# Shaping a minibinder against a Pontosvirinae coil containing protein

The starting design is an 81-residue helical minibinder that rests its second and third helices against a coil containing protein from Pontosvirinae. All structures here are predictions, and effects on binding are computed from them rather than measured.

Target, possibly one domain of the protein: MVKLLMVALAERYRFASAKGDLTLEDLFQLPMTQLNDVAIRLHEQAEVSTVSFIEPASKKGSLAATKLQIVKEVIAYRQEKRDIKATAVKRKQERSKLDELIAQKEDESLSNLSVEELIALRDKV

Starting binder: SDEYEELKREIEEVKEEIARALASPDSSAEEIRELIERLFGLLKLLEAEVKDEDEKEELDEGIREAVELLAAYAKWVRRNQ

In silico complex, binder last:
Amino acid sequence: MVKLLMVALAERYRFASAKGDLTLEDLFQLPMTQLNDVAIRLHEQAEVSTVSFIEPASKKGSLAATKLQIVKEVIAYRQEKRDIKATAVKRKQERSKLDELIAQKEDESLSNLSVEELIALRDKV
Amino acid sequence: SDEYEELKREIEEVKEEIARALASPDSSAEEIRELIERLFGLLKLLEAEVKDEDEKEELDEGIREAVELLAAYAKWVRRNQ
């Protein structure tokens, strides 16, 4: 991974898309569906190069395969970040739910006391 | 090794430089990009010096941090265009 990203930065790789030629950094801001389309196009280019009768599978096919791998790494990074975020939200929601249940049990404990017991508690503070 | 520790120090310095540059809207996008290129280059050299699993874990974390800085740079560029 580090070699691929280093080469993409140093060689100023461009990634063809419906929005034009994108830089490596643009891939991090592109909507995921459009990023997936970029990957599909590169996959097709890599496949066509391996069966070309005019241009042998060498520079062009190898470049398309390299760019595809870079885009895959960006997709994986972005998917991982989304999953970590979703897990954190879920944990926060579970904590909030438990806090509500604790509060309900405390209220239930108080509601089980007689009026005299509640007055006694209030007066002892 | 001495070489591994030297590279780690240089990586930390470059990371701090990138973080400072990203904190300012007046920074040059090209200069930040060049710093990020240098960061990945240093990580590539560090990879060659890894000898055990502890150093491998440090490298992997460094790579994750570098990708985070690249993503932050992309966001910074969008805000400051």

On the binder's second helix, Phe40 lies against the target's Val2, Leu5, Met6 and Leu9, while Glu30 forms a salt bridge with target Arg12. On the third, Leu70 and Ala71 meet target Phe28, and Glu68 pairs with target Tyr77 and Lys81. Every change below is made in the binder, starting from the best design so far.

## The two contact helices

Is the interaction likely to be reinforced by changing glutamate 37 to asparagine and phenylalanine 40 to glutamine? No, it is likely to be badly undermined. Glu37 lay against target Leu9 and Phe40 covered four nonpolar residues, but the variant has no reliable placement. Glutamine's polar amide is plausibly a poor substitute for the ring, though either change could contribute.

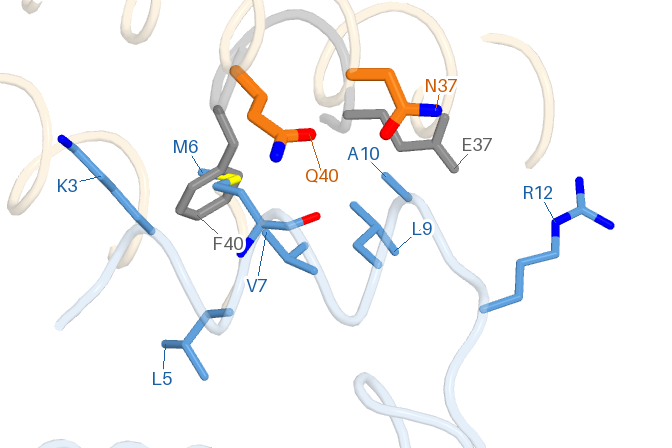
Phenylalanine 40 to glutamine and glutamate 37 to asparagine near target Met6 and Leu9, with old side chains gray, new ones orange and target residues blue. Each close-up shows one of several predicted models, with close polar atoms joined by dashes; a bond that most other predictions lack is treated as absent in the text.

Would changing glutamate 37 to alanine and glutamate 68 to leucine hurt the binder's grip? Yes, it is predicted to weaken binding. Ala37 still touches target Leu9. Leu68 stays against target Tyr77 but cannot make the hydrogen bond to it or the salt bridge to Lys81, losses that may outweigh a few contacts gained elsewhere.

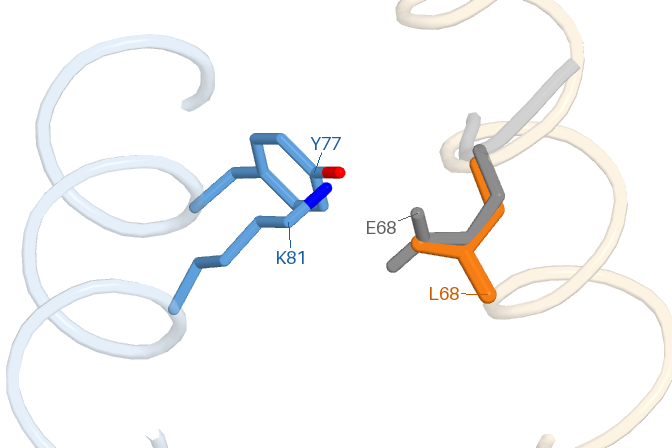
Glutamate 68 to leucine, beside target Tyr77 and Lys81.

After changing isoleucine 36 to arginine and tyrosine 73 to phenylalanine, does the binder bind more or less avidly? Far less avidly, the prediction suggests. Ile36 only grazed target Leu9, and Tyr73 rested on target Glu25. No dependable complex emerges, perhaps because a long, charged arginine fits badly beside the target's leucines.

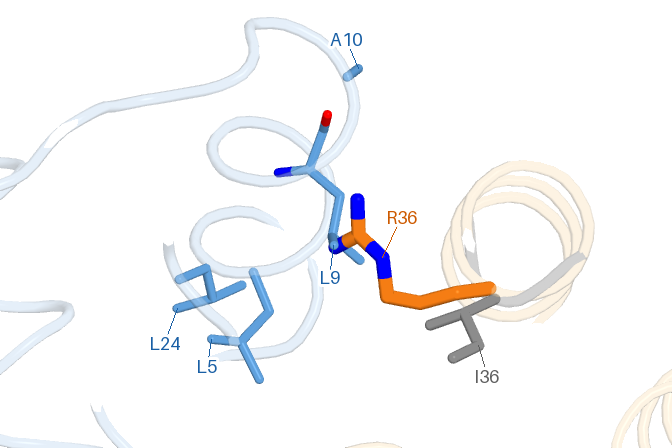
Isoleucine 36 to arginine, overlaid on the earlier pose near target Leu5, Leu9 and Leu24.

Is the interaction reinforced if we pair tyrosine 73 to phenylalanine with leucine 46 to alanine? Yes, it is likely reinforced, and both changes carry forward. Phe73 keeps the contact with target Glu25 without a hydroxyl, and position 46 has no lasting target contact either way. Binder Glu37 gains target Ala10 while binder Arg78 leaves target Gln29, which hardly explains the gain. The result does point to Arg36 as the previous variant's problem.

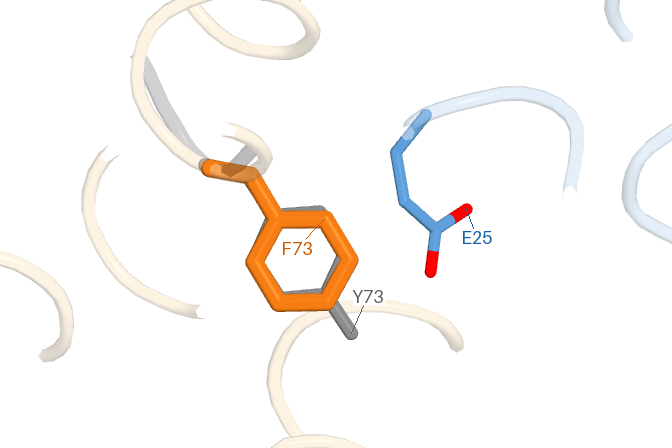
Tyrosine 73 to phenylalanine, beside target Glu25.

Would the grip suffer from changing phenylalanine 40 to tyrosine, glutamate 47 to methionine and phenylalanine 73 back to tyrosine? Yes, predicted binding weakens sharply, with no convincing pose. Glu47 had no regular target contact, and the starting design accommodated Tyr73. Suspicion therefore falls on Tyr40, which would bring a hydroxyl into a nonpolar patch, although that change is not isolated.

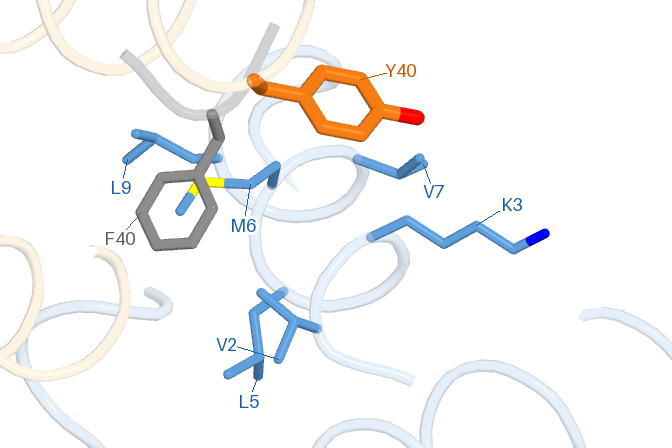
Phenylalanine 40 to tyrosine, near target Val2, Leu5, Met6 and Leu9.

## The third helix and the charged edges

With alanine 71 to glycine and lysine 75 to histidine, is binding more or less avid? Much less avid, as modelled. Ala71 nestled against target Phe28 and Tyr77, whereas Gly71 only brushes Phe28 and Gln29. His75, like the lysine, scarcely reaches target Gln29. Glycine removes a packing methyl group and tends to loosen helices, either of which could explain the decline.

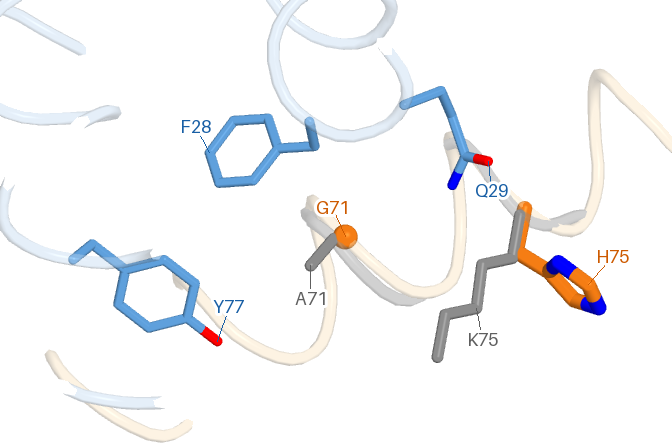
Alanine 71 to glycine and lysine 75 to histidine, with target Phe28, Gln29 and Tyr77.

Are leucine 70 to glutamate and phenylalanine 73 to alanine likely to strengthen the interaction? No, they are expected to undermine it severely, and the binder finds no clear position. Leu70 lay against target Leu24, Glu25 and Phe28, so a glutamate would put negative charge beside two nonpolar residues and another acid. Ala73 also gives up the ring that covered target Glu25.

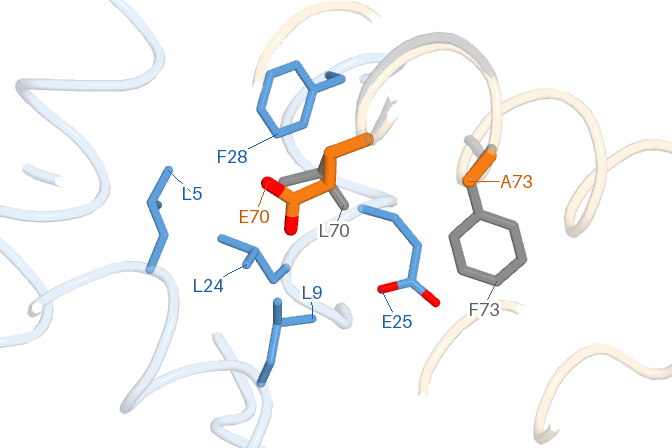
Leucine 70 to glutamate and phenylalanine 73 to alanine, overlaid on the earlier pose near target Leu24, Glu25 and Phe28.

Would changing glutamate 30 to lysine, phenylalanine 40 to asparagine and glutamate 68 to phenylalanine hurt the grip? Yes, the predicted loss is large, and no trustworthy complex forms. Lys30 would face the like charge of target Arg12, Asn40 would leave the nonpolar patch poorly covered, and Phe68 cannot pair with target Lys81. Any of these might be enough.

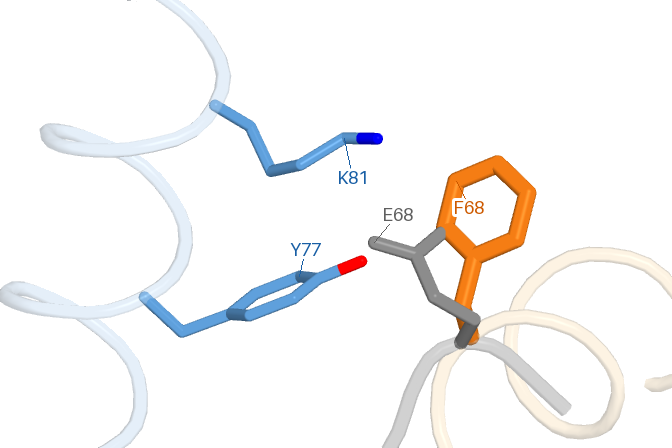
Glutamate 68 to phenylalanine, overlaid on the earlier pose beside target Tyr77 and Lys81.

After glutamate 30 to leucine and glutamate 37 to asparagine, does the binder hold on more or less avidly? Far less avidly, by prediction. Asn37 retains the contacts with target Leu9 and Ala10, but Leu30 hardly reaches target Arg12. The lost salt bridge is the visible suspect, though asparagine's low helix preference may also matter.

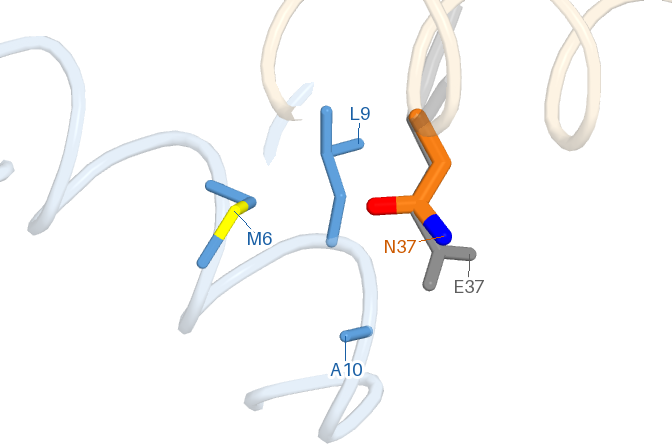
Glutamate 37 to asparagine, near target Met6, Leu9 and Ala10.

Is the interaction likely to gain from changing glutamate 12 to alanine and lysine 75 to alanine? No, it is likely left about as it is, and the pair is not kept. Binder position 12 sits on the first helix, without steady target contact, and position 75 only skims target Gln29 before and after. Neither long side chain appears to contribute much.

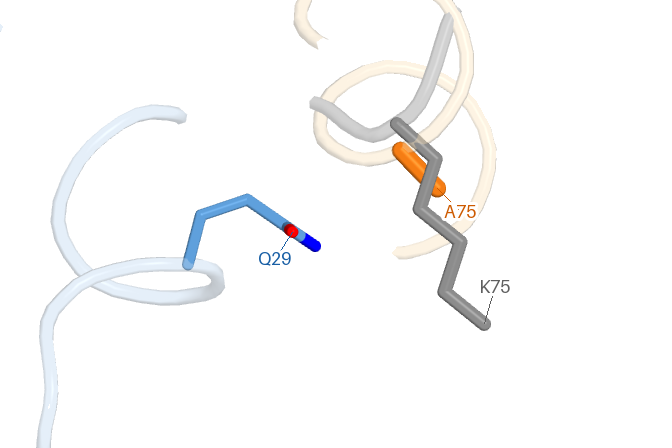
Lysine 75 to alanine, beside target Gln29.

## The nonpolar patch and its surroundings

Would phenylalanine 40 to tryptophan with alanine 71 to glutamine loosen the grip? Yes, modelled binding is much weaker, and the placement becomes uncertain. Both changes add bulk where the helices already meet the target, one against its Val2 to Leu9 patch and the other against its Phe28 and Tyr77. Crowding is a reasonable guess.

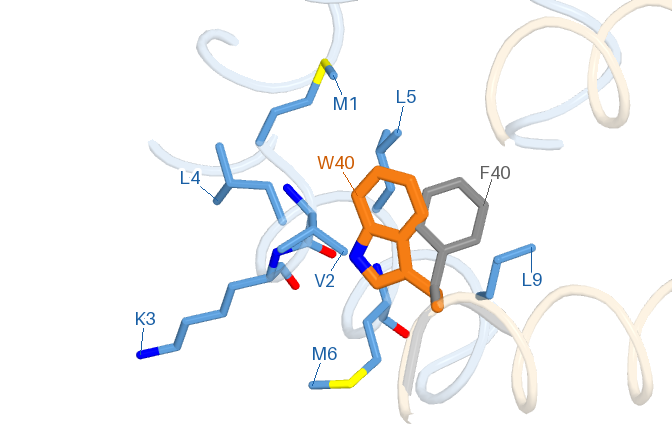
Phenylalanine 40 to tryptophan, overlaid on the earlier pose near target Val2, Leu5, Met6 and Leu9.

After changing glutamate 12 to alanine, glutamate 37 to isoleucine and glutamate 68 to aspartate, is binding more or less avid? More avid, the prediction indicates, and all three changes carry forward. Ile37 offers target Leu9 and Ala10 a fully nonpolar partner, and binder Leu70 now reaches Leu9 too. The shorter Asp68 packs less against target Tyr77 but preserves the hydrogen bond to it and the salt bridge to Lys81. Ala12 stays off the interface, so the gain probably comes from position 37, 68 or both.

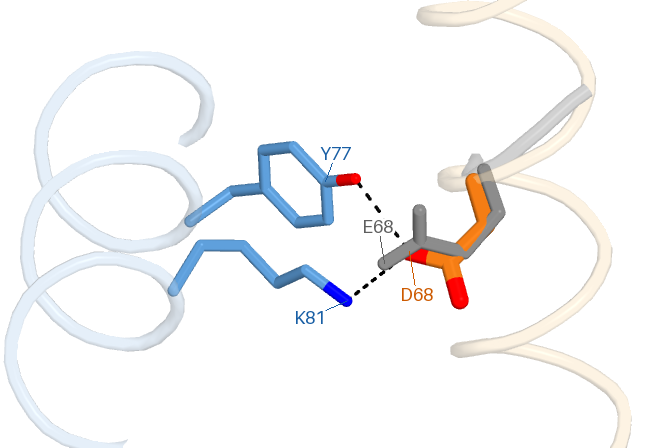
Glutamate 68 to aspartate, beside target Tyr77 and Lys81.

Are isoleucine 36 to valine, isoleucine 63 to leucine and aspartate 68 to phenylalanine likely to reinforce the interaction? No, a steep decline is predicted. Position 36 still just grazes target Leu9, and Leu63 adds target Met1 to its contact with Val2. Phe68, however, loses both polar links and makes only glancing contact with target Tyr77, again suggesting that this position needs an acid.

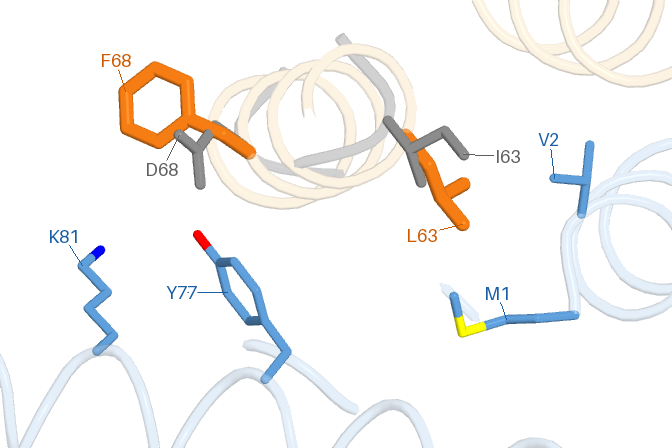
Isoleucine 63 to leucine and aspartate 68 to phenylalanine, with target Met1, Val2, Tyr77 and Lys81.

Would the grip be hurt by glutamate 30 to glutamine, phenylalanine 40 to tryptophan and lysine 75 to arginine? Yes, computed binding weakens greatly. Gln30 trades the salt bridge with target Arg12 for a hydrogen bond, while Arg75 remains marginal at target Gln29. Trp40 keeps target Val2, Leu5 and Met6 but loses Leu9, and binder Arg33 loses its hydrogen bond to that leucine's backbone. The larger ring may be disturbing the fit, with the missing charge adding to the cost.

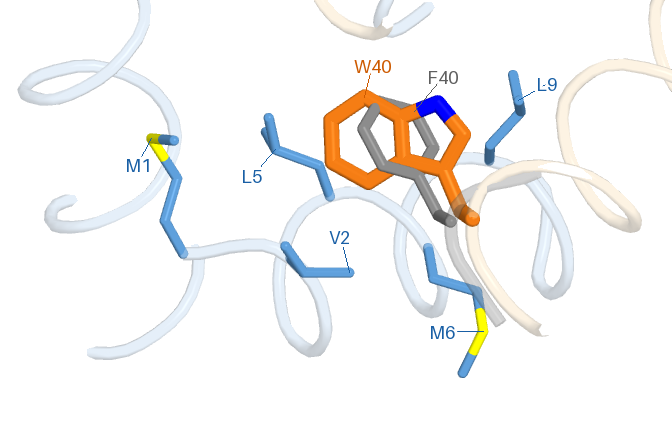
Phenylalanine 40 to tryptophan, with target Met1, Val2, Leu5, Met6 and Leu9.

With lysine 44 to leucine and valine 77 to lysine, does the binder bind more or less avidly? More avidly, according to the prediction, and both changes are kept. Lys44 touched only target Lys3, a like charge, whereas Leu44 contacts Val2, Lys3 and Met6. Binder Val77 had no lasting partner, but Lys77 forms a salt bridge with target Glu25. Binder Arg33 also gains a hydrogen bond to the backbone of target Ala10. Both changes suit their surroundings, and their shares cannot be separated.

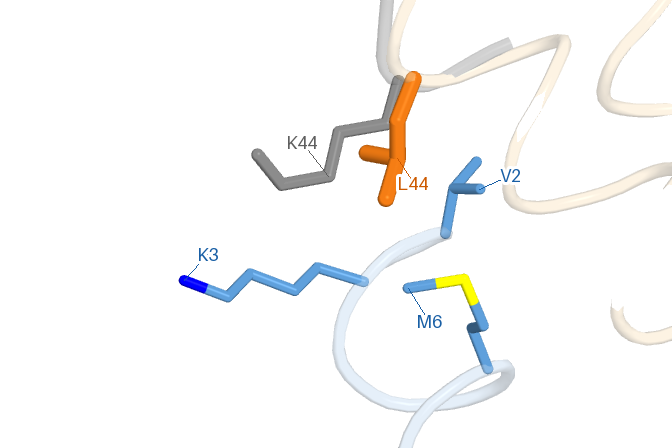
Lysine 44 to leucine, beside target Val2, Lys3 and Met6.

Is the interaction likely to be reinforced by isoleucine 36 to valine and phenylalanine 40 to leucine? No, it is likely to be heavily undermined, leaving no well-defined pose. Ile36 had come to rest against target Leu9, next to the patch under Phe40. Both replacements are nonpolar but smaller, which suggests that shape matters here as well as oiliness.

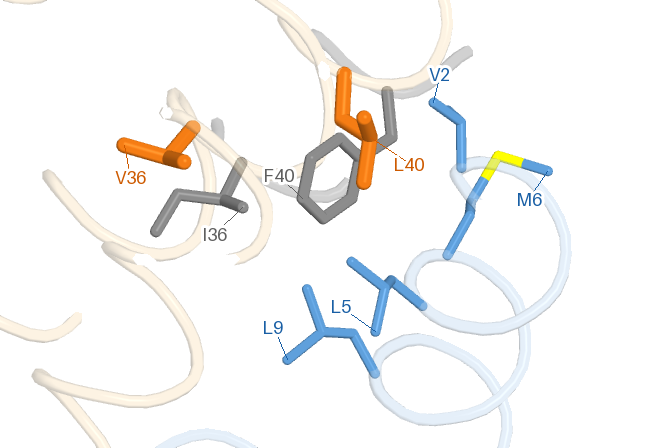
Phenylalanine 40 to leucine and isoleucine 36 to valine, overlaid on the earlier pose near target Val2, Leu5, Met6 and Leu9.

## What the target wants from a binder

The best design overall carries Ala12, Ile37, Leu44, Ala46, Asp68, Phe73 and Lys77. Its interface is confidently modelled, and it is predicted to bind far better than the starting design.

Final binder: SDEYEELKREIAEVKEEIARALASPDSSAEEIRELIIRLFGLLLLAEAEVKDEDEKEELDEGIREAVDLLAAFAKWKRRNQ

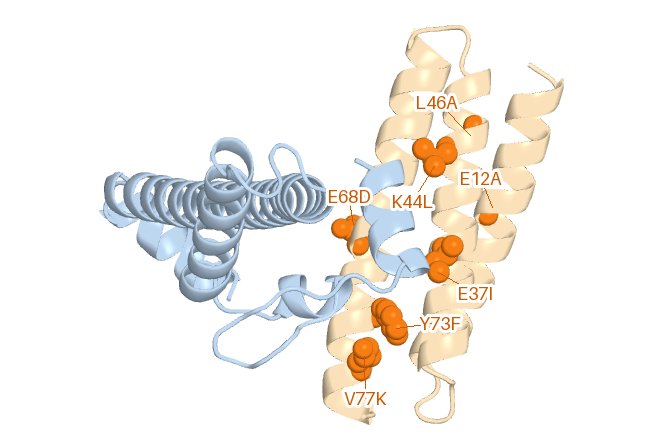
The final complex, with the target pale blue, the binder pale orange and side chains that differ from the start as orange spheres.

The predictions favor nonpolar cover for the target's Val2, Leu5, Met6, Leu9 and Ala10, centered on binder Phe40 and supported by Ile36, Ile37, Leu44 and Ile63. Every variant replacing Phe40 fares far worse, though each also carries other changes. Around target Phe28, they favor binder Val67, Leu70 and a small Ala71, with Phe73 against neighboring target Glu25.

At the edges, they favor complementary charges: binder Glu30 for target Arg12, an acid at binder position 68 for target Tyr77 and Lys81, and binder Lys77 for target Glu25. They argue against stripping the acids from positions 30 and 68, putting charge at 36 or 70, using glycine or a bulkier residue at 71, and giving position 40 anything smaller, larger or more polar than phenylalanine.